Q: The target is Thiamine biosynthesis protein ThiS, with this sequence: MEILLNGEIYKIPENYALSDLIMRLNLQEKRIAVEINEDIIPRSQYIHRCLQSGDKVEIVHAIGGGSN
The starting antibody Fv, heavy chain (H:) then light chain (L:), is: VH: QVQLVQSGAEVKKPGASVKVSCKASGYTLPNDEISWVRQAPGQGIEWMGWIIPYDGLTNYAQKVQGRVTMTTDRSTSTAYMDLRSLRSDDTAVYYCARDQLVINLGGGSSISTYVWGQGTTVTVSS VL: DVVMTQSPLSLPVTLGQPASISCRSSQSLLLFDGNTYLNWFQQRPGQSPRRLIYKASNRDSGVPDRFSGSGSGTDFTLKISRVEAEDVGFYYCMQYLGSTYTFGGGTKVEIK
Structures and outcomes alike are computed by a structure prediction model here; no assay has measured any of them. Residues are numbered sequentially along each chain. The first candidate changes CDR-L1, where L:Y37 packs against the target's I9. True or false: L:Y37W is predicted to strengthen binding to the target.

A: True; predicted binding improves, and this candidate becomes the reference. W37 still covers the target's I9 and now reaches its E8 too. The likely reason is size: tryptophan offers a larger aromatic surface than tyrosine. Nearby, L:K55 also gains a hydrogen bond to the backbone of the target's G7.

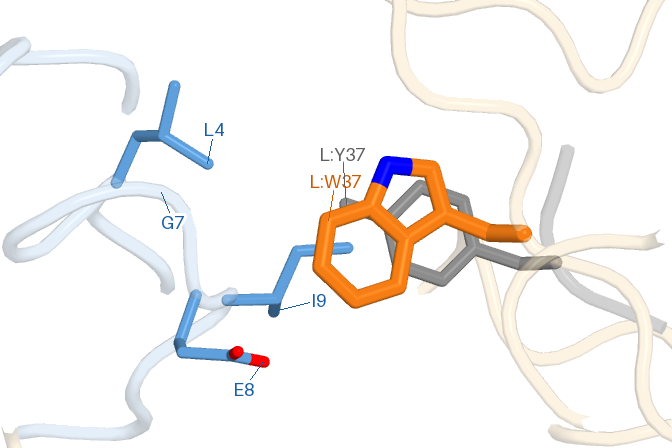
L:Y37W beside the target's L4, G7, E8 and I9, with the old side chain in gray, the new one in orange and the target's residues in blue. Dashes in these pictures mark polar contacts in a single prediction; the text follows the consensus of the predictions, so the two can differ.

Q: Next is H:S110Y, in CDR-H3. In the reference, this small serine sits against the target's E8. Does H:S110Y confer improved predicted recognition of the target?

A: No, predicted recognition worsens by a wide margin, and the reference stays. The model cannot place Y110 reliably, so there are no new contacts to describe. Bulk is the probable problem: tyrosine is far larger than serine, and the space beside E8 may not hold it.

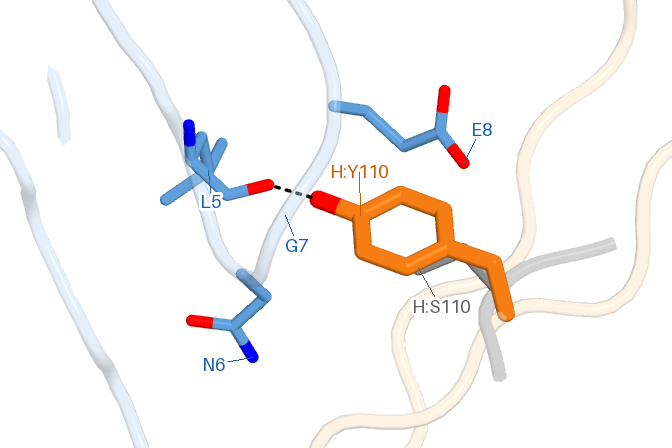
H:S110Y, with the target's L5, N6, G7 and E8 drawn.

Q: The next candidate pairs H:L101M with L:W37Y. H:L101, in CDR-H3, packs on the target's E8 and Y10; L:W37 covers E8 and I9. Should this pair be considered a predicted gain-of-binding variant?

A: No, it is predicted to lose binding, and the loss is large. M101 keeps E8 but drops Y10, while Y37 keeps only I9. L:W37Y alone would simply restore the starting design, which trails the reference by less than this. That suggests H:L101M does harm of its own, though it is not tested alone.

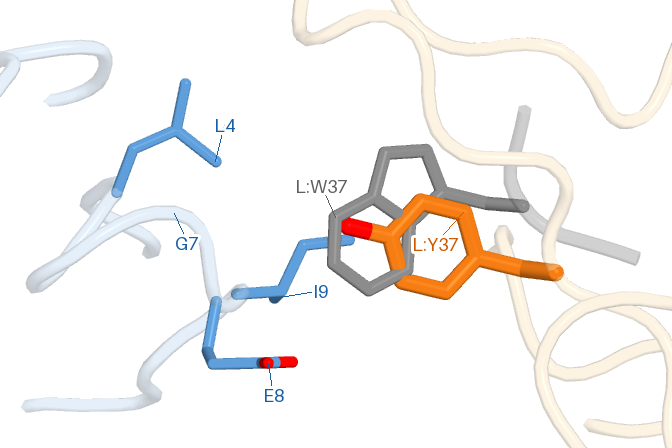
L:W37Y, with the target's L4, G7, E8 and I9 drawn.

Q: Now H:Y54R in CDR-H2 together with H:S110D in CDR-H3. H:Y54 lies against the target's R24, and H:S110 against its E8. Classify this candidate as affinity-enhancing, affinity-reducing or neutral toward the target, as predicted.

A: Affinity-reducing by prediction, and strongly so; the reference is unchanged. Neither new side chain settles into a dependable position. Charge is a plausible reason for both: R54 puts a positive group near the positive R24, and D110 a negative one near the negative E8. The pair cannot show which matters more.

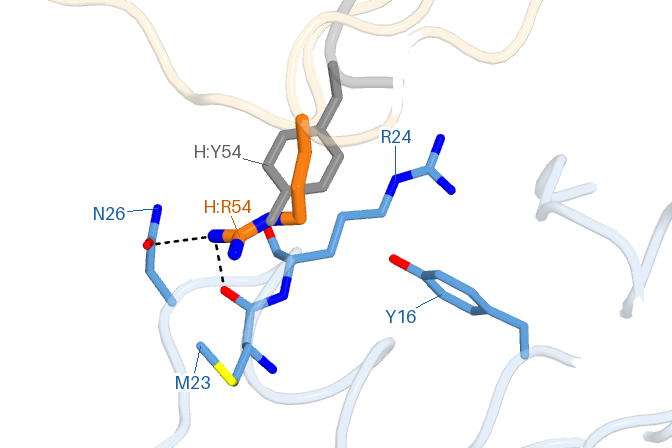
H:Y54R, with the target's Y16, M23, R24 and N26 drawn.

Q: H:L105, also in CDR-H3, packs on the target's L27, I59, V60 and H61, and its backbone hydrogen-bonds to the backbone of H61. True or false: H:L105V is predicted to strengthen binding to the target.

A: False; predicted binding is essentially unchanged, so the reference stays. V105 loses L27 but keeps I59, V60, H61 and the backbone hydrogen bond. Valine is smaller yet still greasy, which probably explains why so little changes.

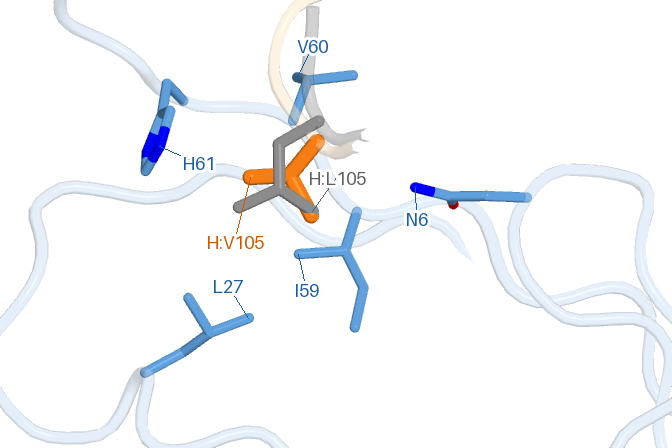
H:L105V, with the target's N6, L27, I59, V60 and H61 drawn.

Q: The next candidate combines H:N104F with L:Y101R. The backbone of H:N104 hydrogen-bonds to the target's N6, and L:Y101, in CDR-L3, hydrogen-bonds to K11. Does this pair confer improved predicted recognition?

A: No, predicted recognition is far worse, and the reference holds. Neither replacement is placed with any confidence. At L:101, arginine would bring a positive charge towards the positive K11, a likely handicap. How the damage divides between the two mutations is unknown.

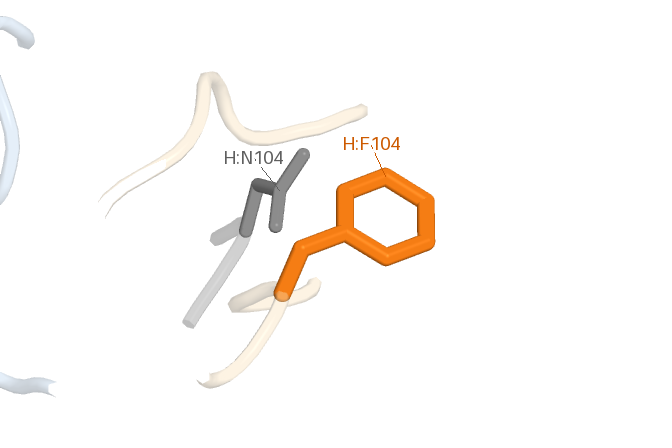
H:N104F, where no target residue is close enough to be drawn.

Q: L:L97, in CDR-L3, makes only slight contact with the target's I9. Should L:L97I be considered a predicted gain-of-binding variant?

A: No, it is predicted to be neutral, and the reference stays. I97 grazes I9 just as the leucine did. The two side chains are equally greasy and similar in size, and the position contributes little contact to begin with.

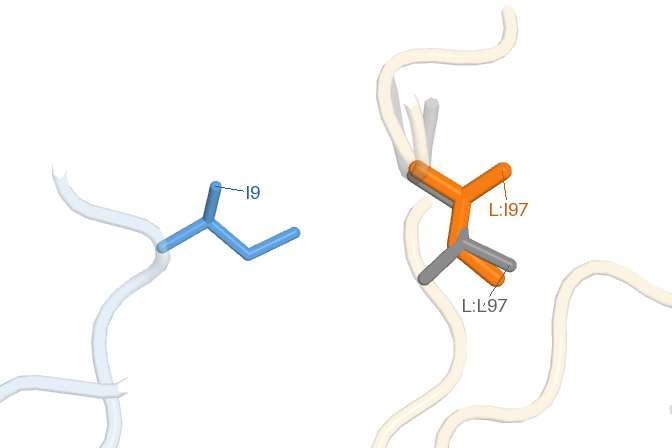
L:L97I, with the target's I9 drawn.

Q: In CDR-H2, H:L57 packs on the target's K11 and I12. Classify H:L57V as affinity-enhancing, affinity-reducing or neutral, as predicted.

A: Affinity-reducing by prediction, with a large drop; the reference stays. The model has no trustworthy position for V57. Since valine is also greasy, the likeliest fault is its smaller size, which leaves less to cover K11 and I12.

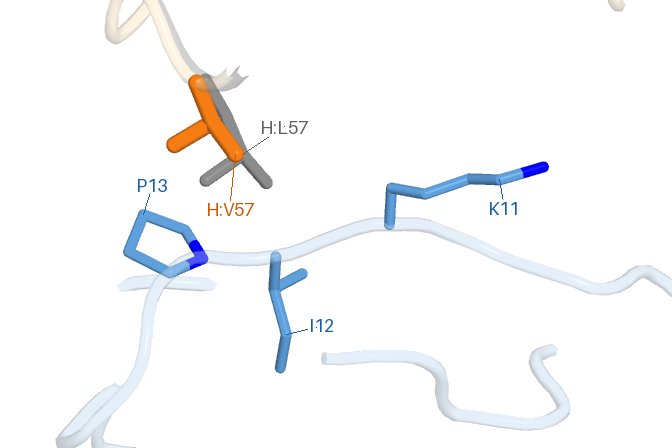
H:L57V laid onto the earlier design's pose, with the target's K11, I12 and P13 drawn.

Q: Another pair: H:Y54D with L:W37Y. H:Y54 rests on the target's R24, and L:W37 on E8 and I9. True or false: this pair is predicted to strengthen binding.

A: False; predicted binding gets much weaker, and the reference is kept. Neither new side chain is reliably placed. An aspartate might be expected to suit the positive R24, but it gives up the aromatic surface that covers that residue. As before, the loss exceeds what L:W37Y alone would account for, which casts suspicion on H:Y54D.

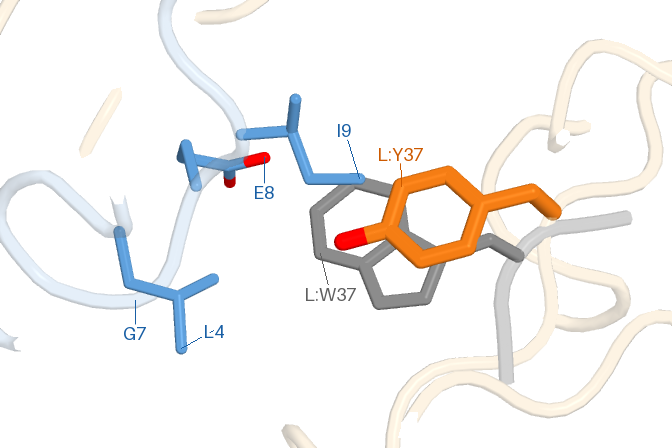
L:W37Y, with the target's L4, G7, E8 and I9 drawn.

Q: The next candidate carries H:Y54F and H:L105T. H:Y54 packs on the target's R24; H:L105 covers L27, I59, V60 and H61 and has its backbone hydrogen bond to H61. Does this pair confer improved predicted recognition?

A: No; predicted recognition is about the same, and the reference stays. F54 still packs on R24, so the ring appears to matter more there than the hydroxyl. T105 gives up its packing on L27 and H61 but adds a side-chain hydrogen bond to H61, which may offset the loss.

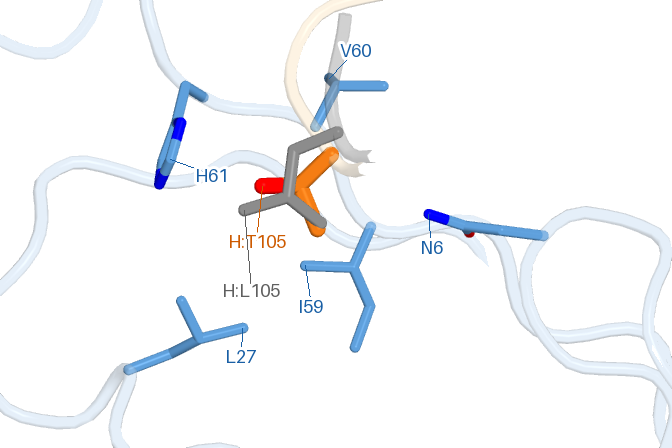
H:L105T, with the target's N6, L27, I59, V60 and H61 drawn.

Q: Now H:D55G in CDR-H2 with L:D33I in CDR-L1. H:D55 packs on the target's P13 and forms a salt bridge with R24, while L:D33 packs on L4. Should this pair be considered a predicted gain-of-binding variant?

A: No, it is predicted to lose binding heavily, and the reference stays. G55 and I33 hold no lasting contact, and the whole antibody shifts on the target. H:E33 loses its salt bridge with K11, and H:W50 and H:I52 leave K11 as well. Glycine has no side chain to pair with R24, a probable contributor, but the two mutations are not separated.

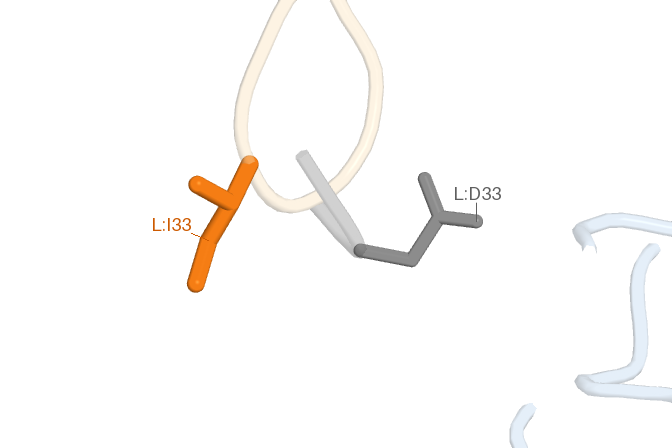
L:D33I, with the old binder laid onto the new pose and no target residue close enough to be drawn.

Q: H:P53L and H:N104S come together next. H:P53, in CDR-H2, has no lasting contact with the target; H:N104 offers its backbone hydrogen bond to N6. Classify the pair as affinity-enhancing, affinity-reducing or neutral, as predicted.

A: Affinity-reducing by prediction, though not among the largest losses; the reference stays. L53 still touches nothing, and S104 keeps the backbone bond to N6. The one contact lost is H:L101 against the target's Y10. That hardly explains the result, and neither mutation can be singled out.

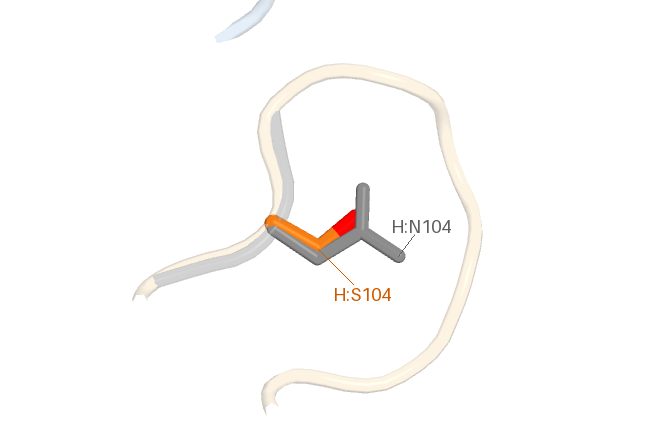
H:N104S, where no target residue is close enough to be drawn.

Q: The next candidate joins H:L57I to H:L105F. H:L57 packs on the target's K11 and I12; H:L105 on L27, I59, V60 and H61. True or false: this pair is predicted to strengthen binding.

A: True; predicted binding improves, and this candidate becomes the reference. I57 keeps K11 and I12 and adds P13. F105 gives up V60 but gains N6 and L25, and keeps the backbone bond to H61. Broader greasy contact is the likely reason, though credit cannot be split between the two.

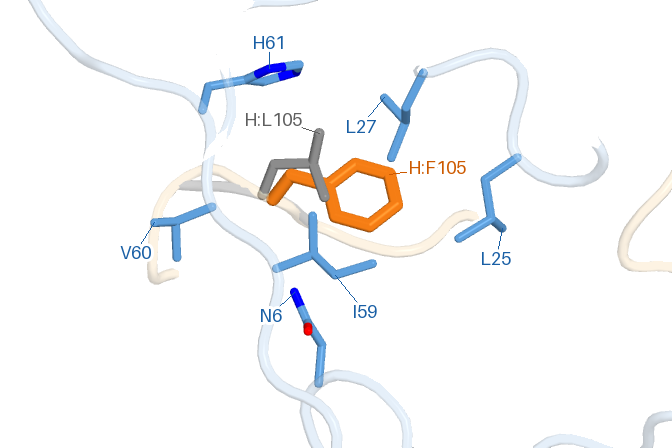
H:L105F, with the target's N6, L25, L27, I59, V60 and H61 drawn.

Q: From this new reference, H:L101I is combined with H:F105Y. H:L101 packs on the target's E8; H:F105 covers N6, L25, L27, I59 and H61. Does this pair confer improved predicted recognition?

A: No, predicted recognition worsens, and the reference stays. I101 still meets E8. Y105 regains V60 but loses N6 and L25. Tyrosine's added hydroxyl may sit poorly in such a greasy area, but H:L101I could share the blame.

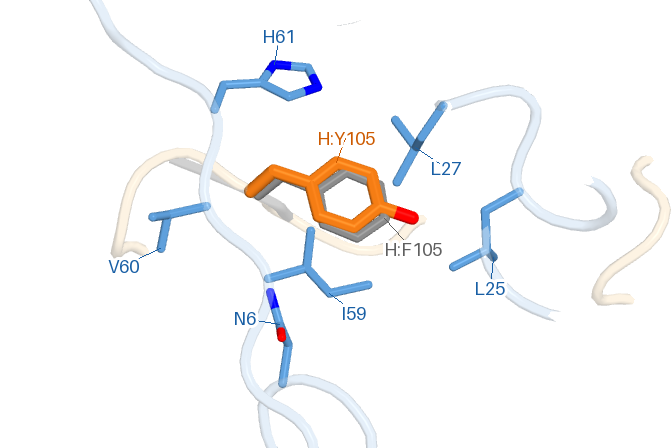
H:F105Y, with the target's N6, L25, L27, I59, V60 and H61 drawn.

Q: Next, H:I57V with H:N104D. H:I57 packs on the target's K11, I12 and P13, and H:N104 keeps its backbone bond to N6. Should this pair be considered a predicted gain-of-binding variant?

A: No, it is predicted to lose binding, and the reference is unchanged. V57 holds only P13, while D104 retains the backbone bond. Valine's smaller size again looks like a likely cause, but any effect of the new negative charge at 104 is mixed in.

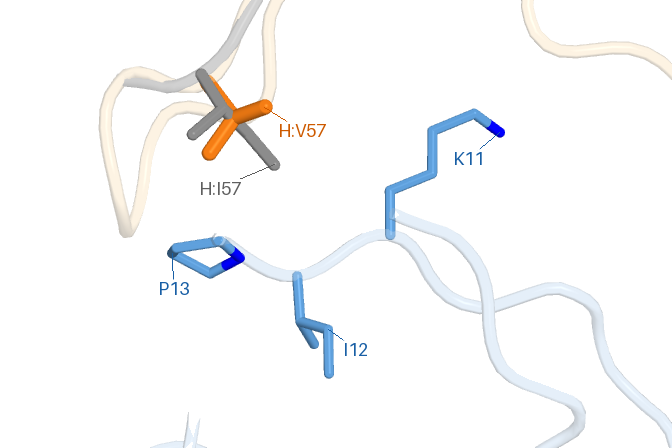
H:I57V, with the target's K11, I12 and P13 drawn.

Q: Two light-chain mutations follow: L:L29S in CDR-L1 and L:G98Q in CDR-L3. Neither original residue has a lasting contact with the target. Classify the pair as affinity-enhancing, affinity-reducing or neutral, as predicted.

A: Affinity-enhancing by prediction, so this candidate becomes the reference. Yet S29 and Q98 do not touch the target either, and L:F32 even loses its contact with K56. The contacts do not explain the gain, and the two mutations are not tested apart.

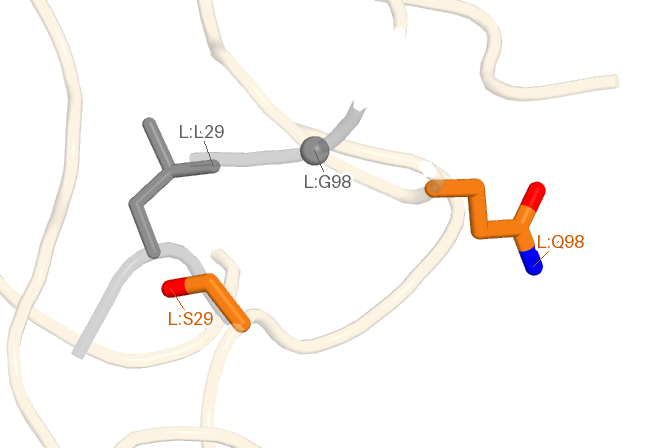
L:L29S and L:G98Q, where no target residue is close enough to be drawn.

Q: Which candidate ends up best, and how does it compare with the start?

A: The candidate with L:L29S and L:G98Q is the overall best. It also carries L:Y37W, H:L57I and H:L105F, and its predicted binding is far better than the starting design's.
The final sequences, heavy then light, are: VH: QVQLVQSGAEVKKPGASVKVSCKASGYTLPNDEISWVRQAPGQGIEWMGWIIPYDGITNYAQKVQGRVTMTTDRSTSTAYMDLRSLRSDDTAVYYCARDQLVINFGGGSSISTYVWGQGTTVTVSS VL: DVVMTQSPLSLPVTLGQPASISCRSSQSSLLFDGNTWLNWFQQRPGQSPRRLIYKASNRDSGVPDRFSGSGSGTDFTLKISRVEAEDVGFYYCMQYLQSTYTFGGGTKVEIK

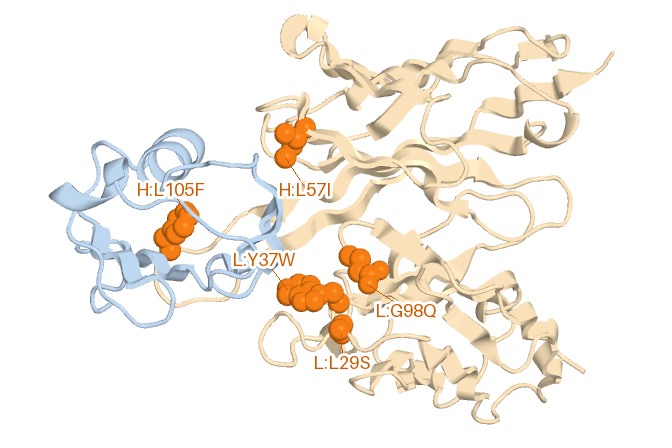
The whole final complex, with the target in pale blue, the binder in pale orange and the side chains that differ from the start as orange spheres.

Q: What does this target want from a binder, according to these predictions?

A: The predictions favor greasy and aromatic side chains of the right size, framed by matched charges. At L:37, tryptophan is favored over tyrosine against the target's E8 and I9. At H:57, isoleucine or leucine covers K11 and I12, while valine falls short both times it appears. At H:105, leucine, valine and threonine score alike, threonine alongside H:Y54F. Phenylalanine, over L25, L27 and I59, belongs to a better pair, and tyrosine to a worse one.

H:54 favors an aromatic ring on R24; arginine and aspartate appear only in pairs that fare far worse. H:110 favors a small residue beside E8: tyrosine alone is very costly, and aspartate belongs to a poor pair. H:L101 is best left alone, since methionine and isoleucine both sit in losing pairs. So is H:N104, although its bond to N6 comes from the backbone.

For charge, H:E33 pairs with K11, H:D55 with R24 and L:K55 with E8. Only H:D55 is tested, in a pair that loses badly, so keeping all three is a cautious choice. Avoid placing like charges together, overfilling the space near E8, or trimming H:57. L:97 tolerates a similar greasy residue, and the gain from L:29 and L:98 is a reminder that contacts do not account for everything.